User: How does this starting nanobody sit on its target, a CdiI immunity protein domain-containing protein from Actinomycetes?

Target sequence: MDITEYTSAFLLYAPAKDPQAWHLDLAGFSEALQAEFPEVRCVPEDRPTALSFWALTNEGVVFDGFADIETRHTIMLTENTATEASEFIVWLRDHYLPSPDLIRYTTEDAVTRGLDTDWRVPSRGGREQIVEELEQHLRVVTS

Starting nanobody: QVQLQESGGGLVQPGGSLRLSCAASGTTFALFIMGWYRQAPGKERELVASIFLGTDLSYAESVEGRFTISRDNVKNTLYLQMNSLKPEDTAMYYCRDHEHRSWGQGTQVTVSS

The two are predicted to dock like this:
Amino acid sequence: MDITEYTSAFLLYAPAKDPQAWHLDLAGFSEALQAEFPEVRCVPEDRPTALSFWALTNEGVVFDGFADIETRHTIMLTENTATEASEFIVWLRDHYLPSPDLIRYTTEDAVTRGLDTDWRVPSRGGREQIVEELEQHLRVVTS
Amino acid sequence: QVQLQESGGGLVQPGGSLRLSCAASGTTFALFIMGWYRQAPGKERELVASIFLGTDLSYAESVEGRFTISRDNVKNTLYLQMNSLKPEDTAMYYCRDHEHRSWGQGTQVTVSS
């Protein structure tokens, strides 16, 4: 399996002990997306605690997902490779969130296999460290 | 696409119990976030209980200790066990699949003496 081409759903969320640590504000998040990505569409869901979004990068990568603040501050990316997701994640870690150590994550693959679902995004280093983390996770949960 | 179907509602006296079920059909059942919501006449839909990653359970203060959310991954079914029911629990109850942004059609719960 070529892990570099493998796509999954990535769930990014605040730590269990501080479920609102992101201070995620849906209107502010919408503005932040529009400032970062060249083309963004945001659609409020039926409830005021969720926002569907679609963002396109200059390289043609699509981030289709949602943000939810009802219980645990959460963002899901529905279908991306680790390399693609890392672009969103490095922006989230370094440019949107209050500090770089606040992202926990899992993937659809880990959940469907009943594996550990409390993985950590590296709080230091560049995007390449995030790619390495996500690819290693996918190797573990898909083996 | 996921389609959700609630069942198990009905008329019950105060202090009674009901078990709601939400069955998924179509594609895969949500893996990350599911919840039960309710809407009483003239009120906004509110969260009753949620299950995050299969293990983190959350409840509205008004139902904590009386209601229990659970799921059966083999049957692709989400449950809400409702005990010690009160008239203020009267509402249409909906399940939601946050991952697929889907709602069920609802099942009515009526608690009256």

Reply: All structures and binding outcomes here are computed from models, not measured. Numbering runs sequentially along each chain, not by an antibody scheme.

The binder's F32 in CDR1 and F52 and L53 in CDR2 cover a largely hydrophobic patch around target L11, Y13 and M76. Binder D56 forms a salt bridge with target R72, while R96 and R101 in CDR3 pair with target E45. Framework residues Y37, L47 and W103 meet the target's loops at D46, R47 and E70.

User: What does L31R+F32M+S50L+S58H do?

Reply: Predicted affinity is far lower, and the starting design remains the parent sequence. F32 originally lies against target L11, M76, T107, E108 and V111, while the other replaced residues make little contact. Losing that ring may matter, but the variant has no reliable pose and no single replacement can be blamed.

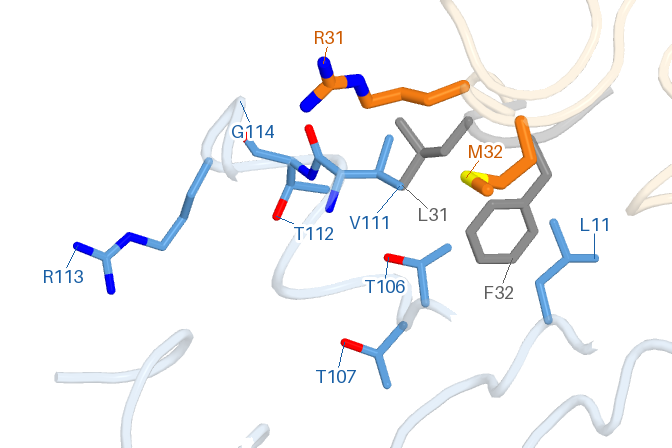
F32M and L31R on the earlier pose near target L11 and V111, with old side chains gray, new ones orange and target residues blue. In every panel, a dashed line is a polar contact in that particular model; the discussion ignores those that don't recur across predictions.

User: And F52Y?

Reply: It is predicted to bind far worse and is dropped. F52 nestles against target L11, Y13 and R72. The added hydroxyl may be hard to accommodate in this arrangement, though the model cannot place the variant confidently.

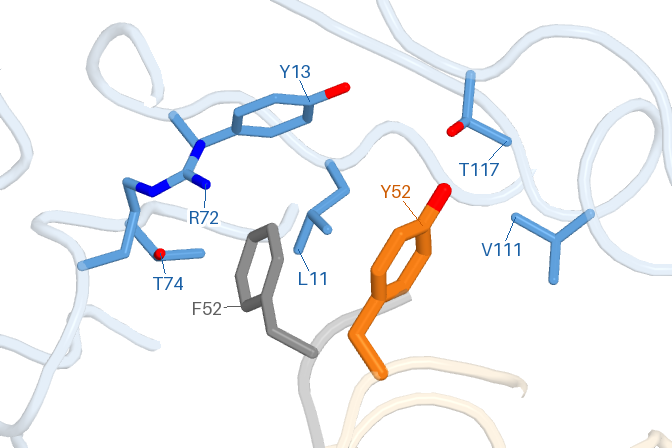
F52Y laid onto the earlier pose, near target L11, Y13, R72 and T74.

User: How about S58G+R96Q?

Reply: This pair underperforms in silico and is set aside. S58 only grazes target T71, whereas neutral glutamine cannot reproduce R96's salt bridge to target E45. That is a plausible cause, but the replacements come together and the pose is uncertain.

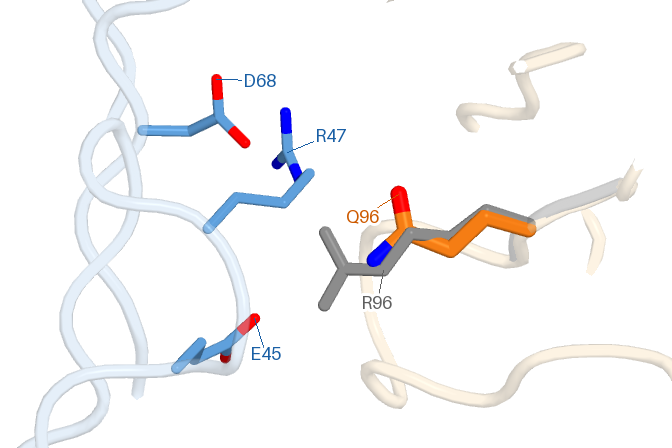
R96Q laid onto the earlier pose, near target E45, R47 and D68.

User: What happens with H98F+E99Y in CDR3?

Reply: Predicted affinity is higher, and this becomes the parent sequence. Position 98 trades a hydrogen bond to target D68 for contact with T71. Y99 keeps target M76, adds F66 and removes a negative charge beside E108. Relieving that repulsion may help, although neither replacement is isolated and binder F32 loses some contacts.

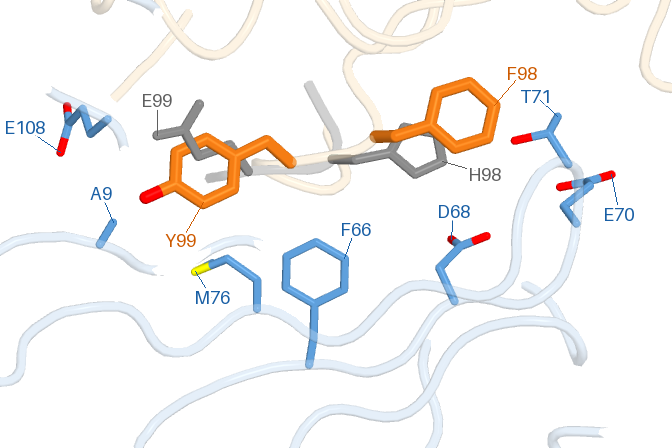
E99Y and H98F with target F66, D68, T71, M76 and E108.

User: Next, T28H+F29D in CDR1?

Reply: The variant is predicted to bind worse, so the parent sequence stands. Both original residues skim target T112. H28 loses that touch, while D29 rests against T112 but brings its carboxylate near target E108, which probably causes repulsion.

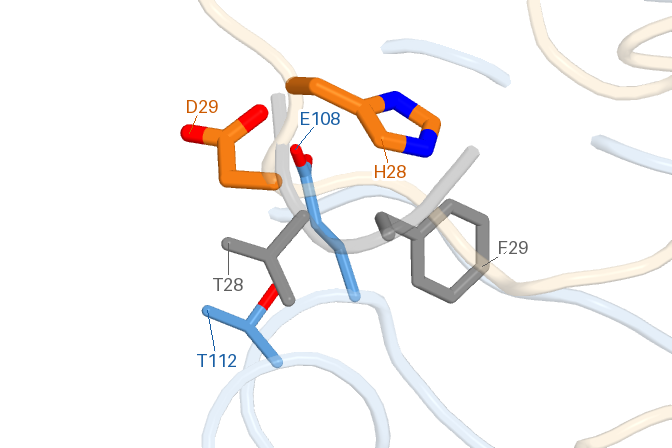
F29D and T28H near target E108 and T112, with the old binder laid onto the new pose.

User: What about R101F?

Reply: It is predicted to impair binding severely and is discarded. R101 makes a salt bridge to target E45, hydrogen bonds to S52 and leans on F66. Phenylalanine can supply neither polar interaction, which may explain why no dependable pose emerges.

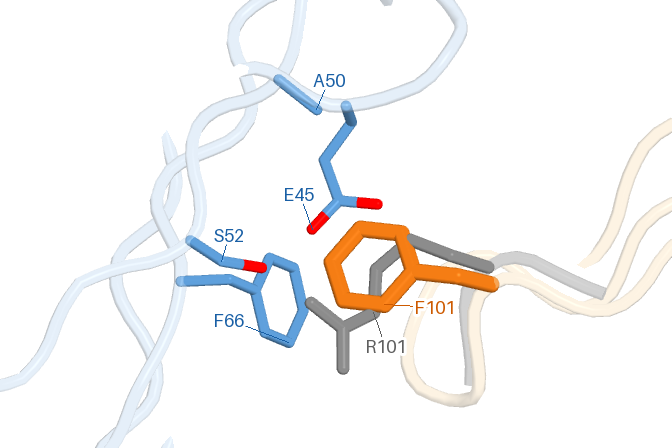
R101F laid onto the earlier pose, near target E45, S52 and F66.

User: And F98I?

Reply: Predicted affinity is lower, so F98 stays. The ring contacts target T71, whereas isoleucine meets F66 and D68. A branched hydrocarbon may be a poor neighbor for that aspartate, but the contacts do not settle the cause.

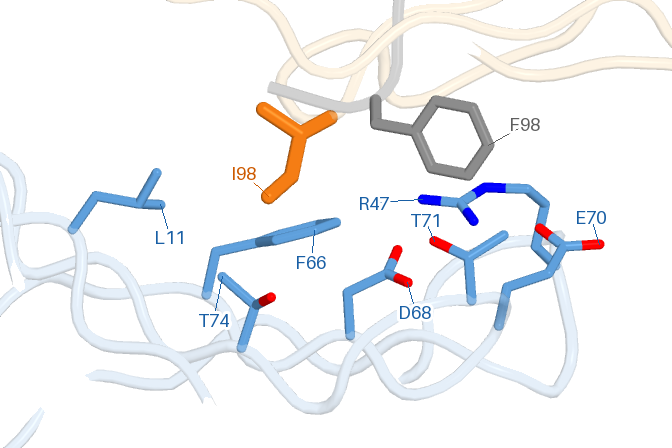
F98I with target F66, D68, E70 and T71.

User: What does L31I do?

Reply: It outperforms the parent sequence in silico and takes its place. L31 has no lasting contact, and I31 just brushes target V111. Neighboring binder F32, however, regains target L11, M76 and T107, suggesting that the β-branched side chain helps seat CDR1.

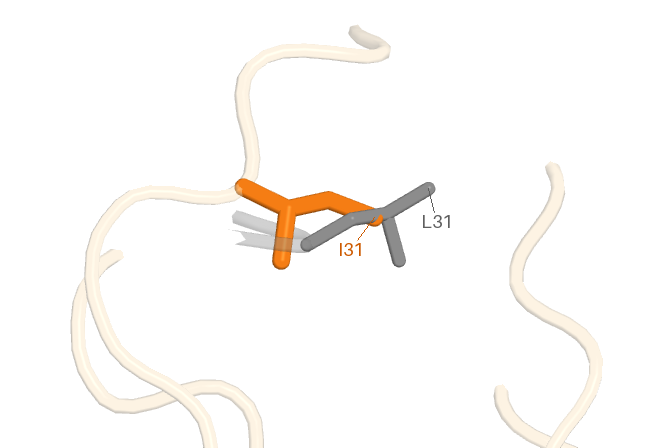
L31I, with no target residue close enough to be drawn.

User: How does D56G fare?

Reply: Predicted affinity is much lower, and D56 is retained. The salt bridge to target R72 disappears and the binder adopts a different pose, with G56 faintly touching target E108 and T112. The charge pair probably helps orient CDR2, though glycine's flexibility could also contribute.

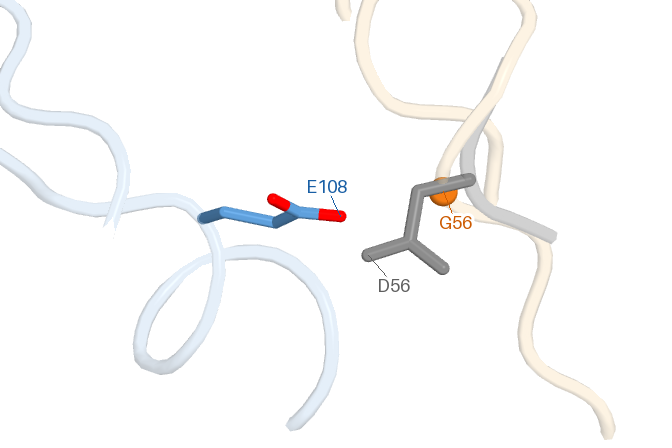
D56G near target E108, with the old binder laid onto the new pose.

User: And F32E+F52M?

Reply: Together they are predicted to bind far worse and are not kept. F32 covers target L11, M76, V111 and their neighbors, while F52 lies against Y13 and R72. Both rings go, and a carboxylate arrives at a greasy patch beside target E108. Either could hurt, and the resulting pose is unreliable.

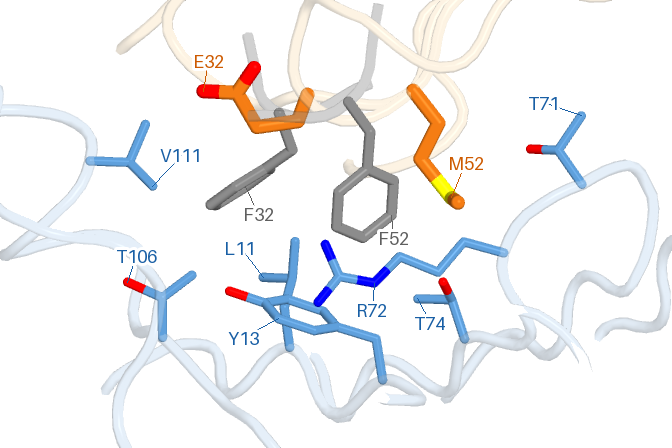
F32E and F52M with target L11, Y13, R72 and V111.

User: What about L57I+F98G?

Reply: This variant underperforms in silico, leaving the parent sequence unchanged. Position 57 makes no persistent contact either way. F98 lightly touches target F66, D68 and E70, while glycine grazes only F66, and binder Y99 loses its hold on that residue. A looser CDR3 is one possible explanation.

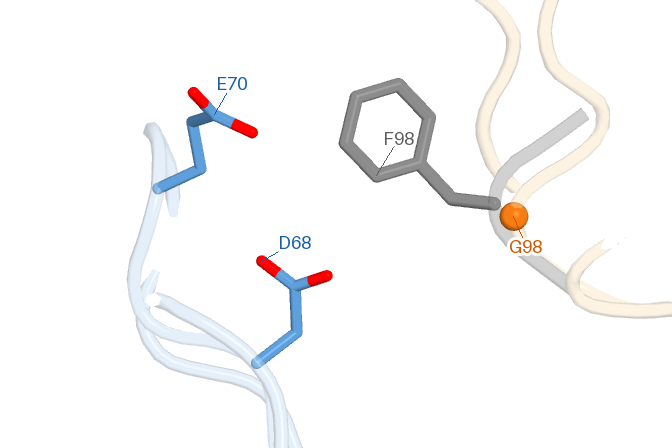
F98G near target D68 and E70.

User: What does F52M do alone?

Reply: It is predicted to impair binding greatly, so F52 stays. Methionine keeps target R72 and reaches T74 but loses Y13, and binder Y37 and L47 let go of target E70. A ring at position 52 seems to matter for both Y13 contact and framework placement.

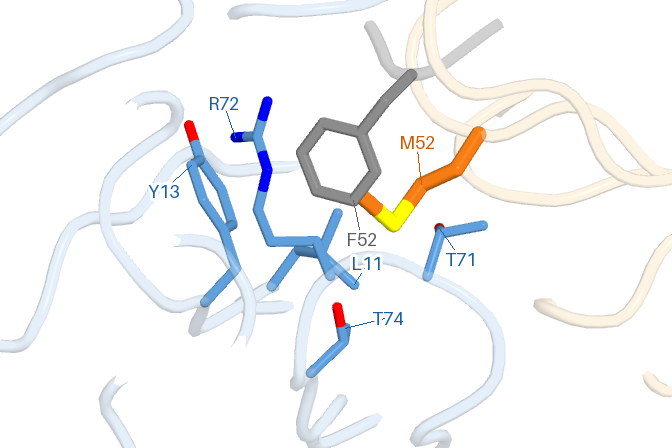
F52M with target Y13, R72 and T74.

User: How about A30G+F98N?

Reply: The pair is predicted to improve binding and becomes the parent sequence. N98 replaces glancing contacts with a hydrogen bond to target D68, a natural partner for an amide. G30 gives up alanine's contact with target E108, while binder I31 settles against E108, V111 and T112. Either replacement could be responsible.

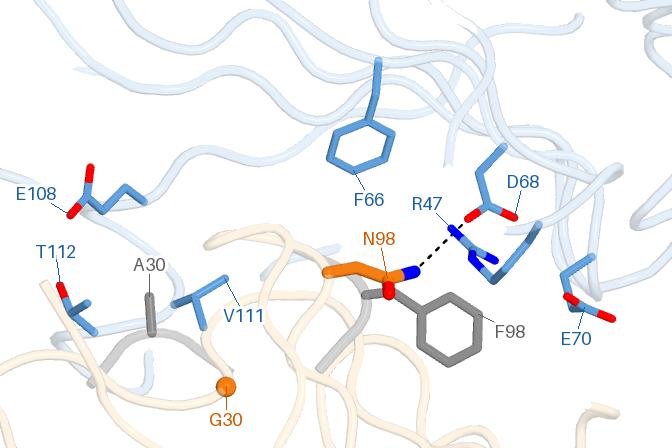
F98N and A30G with target D68, E108, V111 and T112.

User: And F29S+F52Y+S58T+H100R?

Reply: Predicted affinity is higher, and all these replacements carry forward. Y52 keeps target Y13 and R72, loses L11 and hydrogen bonds to T74. T58 maintains contact with target T71, while positions 29 and 100 have no stable contact before or after. The pose shifts, with binder I33 gaining target L11 as F32 leaves it. Since F52Y alone is predicted to bind far worse in the starting design, the hydroxyl's fit apparently depends on its surroundings, and it cannot take sole credit.

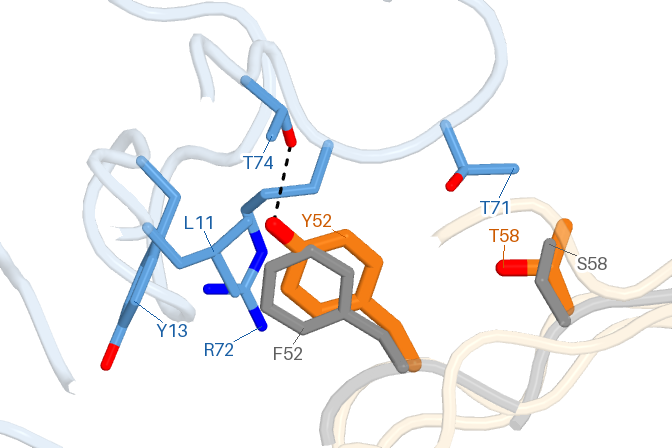
F52Y and S58T with target Y13, T71, R72 and T74.

User: What happens with Y52L+Y99R?

Reply: Predicted affinity is far lower, and both tyrosines stay. Leucine cannot reproduce Y52's ring against target Y13 or its hydrogen bond to T74. Y99 covers target L11 and M76 and hydrogen bonds to E108. Arginine might pair with E108 yet suit the hydrophobic neighbors poorly, though no trustworthy pose shows this.

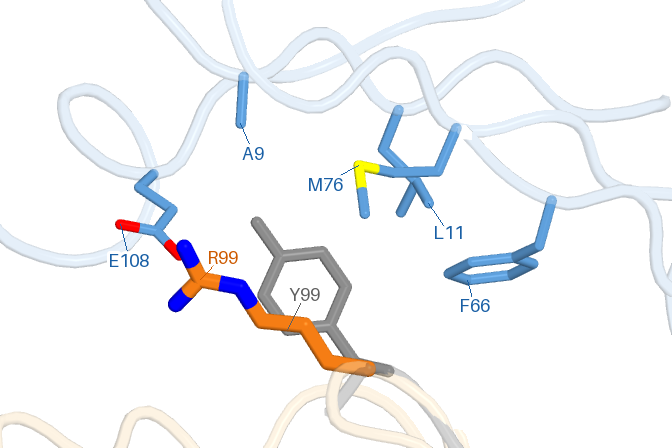
Y99R laid onto the earlier pose, near target L11, M76 and E108.

User: And I33F?

Reply: It underperforms badly in silico and is dropped. I33 rests on target L11, where a larger ring may crowd the interface. The variant's placement is too uncertain to confirm that.

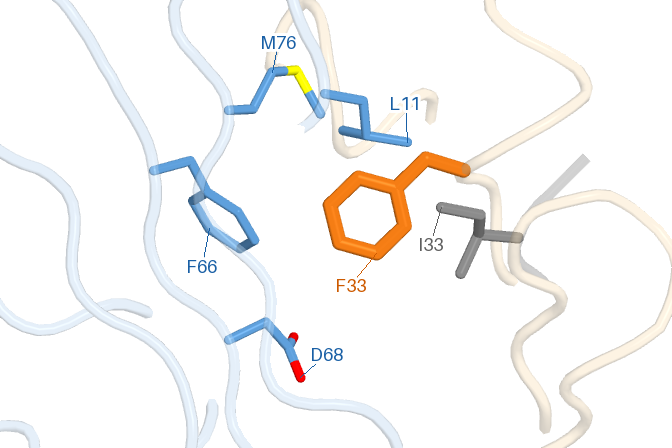
I33F with target L11, F66, D68 and M76.

User: What about I31L+L53Q+D56V+T58Q?

Reply: This combination is predicted to bind much worse and is not adopted. In the parent sequence, I31 contacts target L11, E108 and V111, L53 meets L11 and Y13, D56 pairs with R72, and T58 touches T71. The variant puts a polar amide at the hydrophobic patch and removes the charge facing R72. With no convincing pose, the causes cannot be separated.

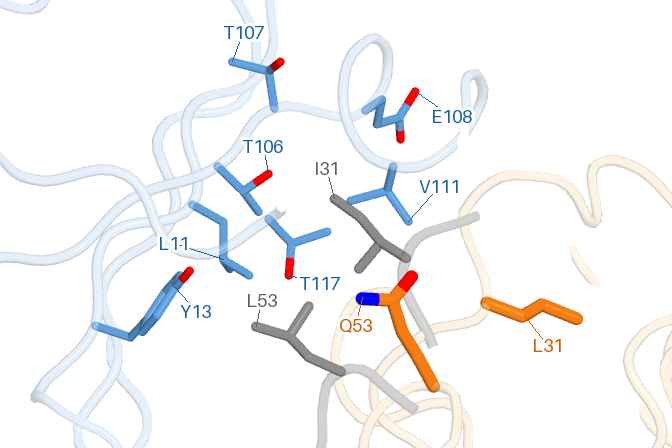
L53Q and I31L laid onto the earlier pose, near target L11, Y13, E108 and V111.

User: And I31L+R101Q?

Reply: Predicted affinity is far lower, so the parent sequence holds. L31 loses isoleucine's contacts with target L11, E108 and V111. Q101 hydrogen bonds to target E45 and S52 but lacks the salt bridge and F66 contact. Both losses may count, consistent with the earlier single replacements at these positions.

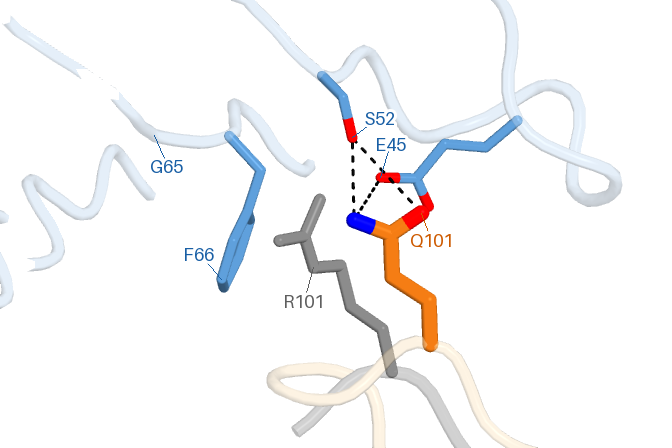
R101Q with target E45, S52, G65 and F66.

User: Which design comes out best overall?

Reply: The current parent sequence does, with a confidently modeled interface and far higher predicted affinity than the start. It carries F29S+A30G+L31I+F52Y+S58T+H98N+E99Y+H100R.

Final nanobody: QVQLQESGGGLVQPGGSLRLSCAASGTTSGIFIMGWYRQAPGKERELVASIYLGTDLTYAESVEGRFTISRDNVKNTLYLQMNSLKPEDTAMYYCRDNYRRSWGQGTQVTVSS

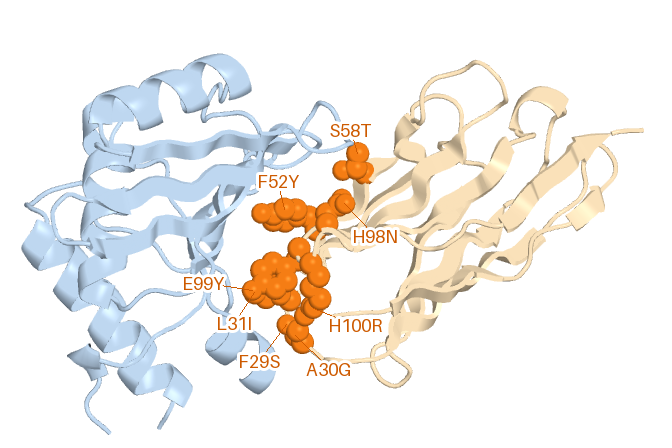
The final complex, with the target pale blue, the binder pale orange and side chains that differ from the start as orange spheres.

User: What does this target want from a binder?

Reply: The predictions favor well-fitted hydrophobic side chains around target L11, Y13, M76 and V111: isoleucine at binder positions 31 and 33, leucine at 53, and rings at 52 and 99. In the final arrangement, tyrosines there also hydrogen bond to target T74 and E108, although Y52 depends on context.

Around that patch, they favor complementary charges, with D56 facing target R72 and R96 and R101 facing E45. Binder T58 meets target T71, and framework Y37, L47 and W103 hold the loops at D46, R47 and E70. Asparagine suits position 98 near target D68, though that hydrogen bond is not evident in the final model.

The predictions argue against acidic residues near target E108, extra bulk at binder position 33, leucine at 31, losing the ring at 52, and removing the charges at 56 or 101.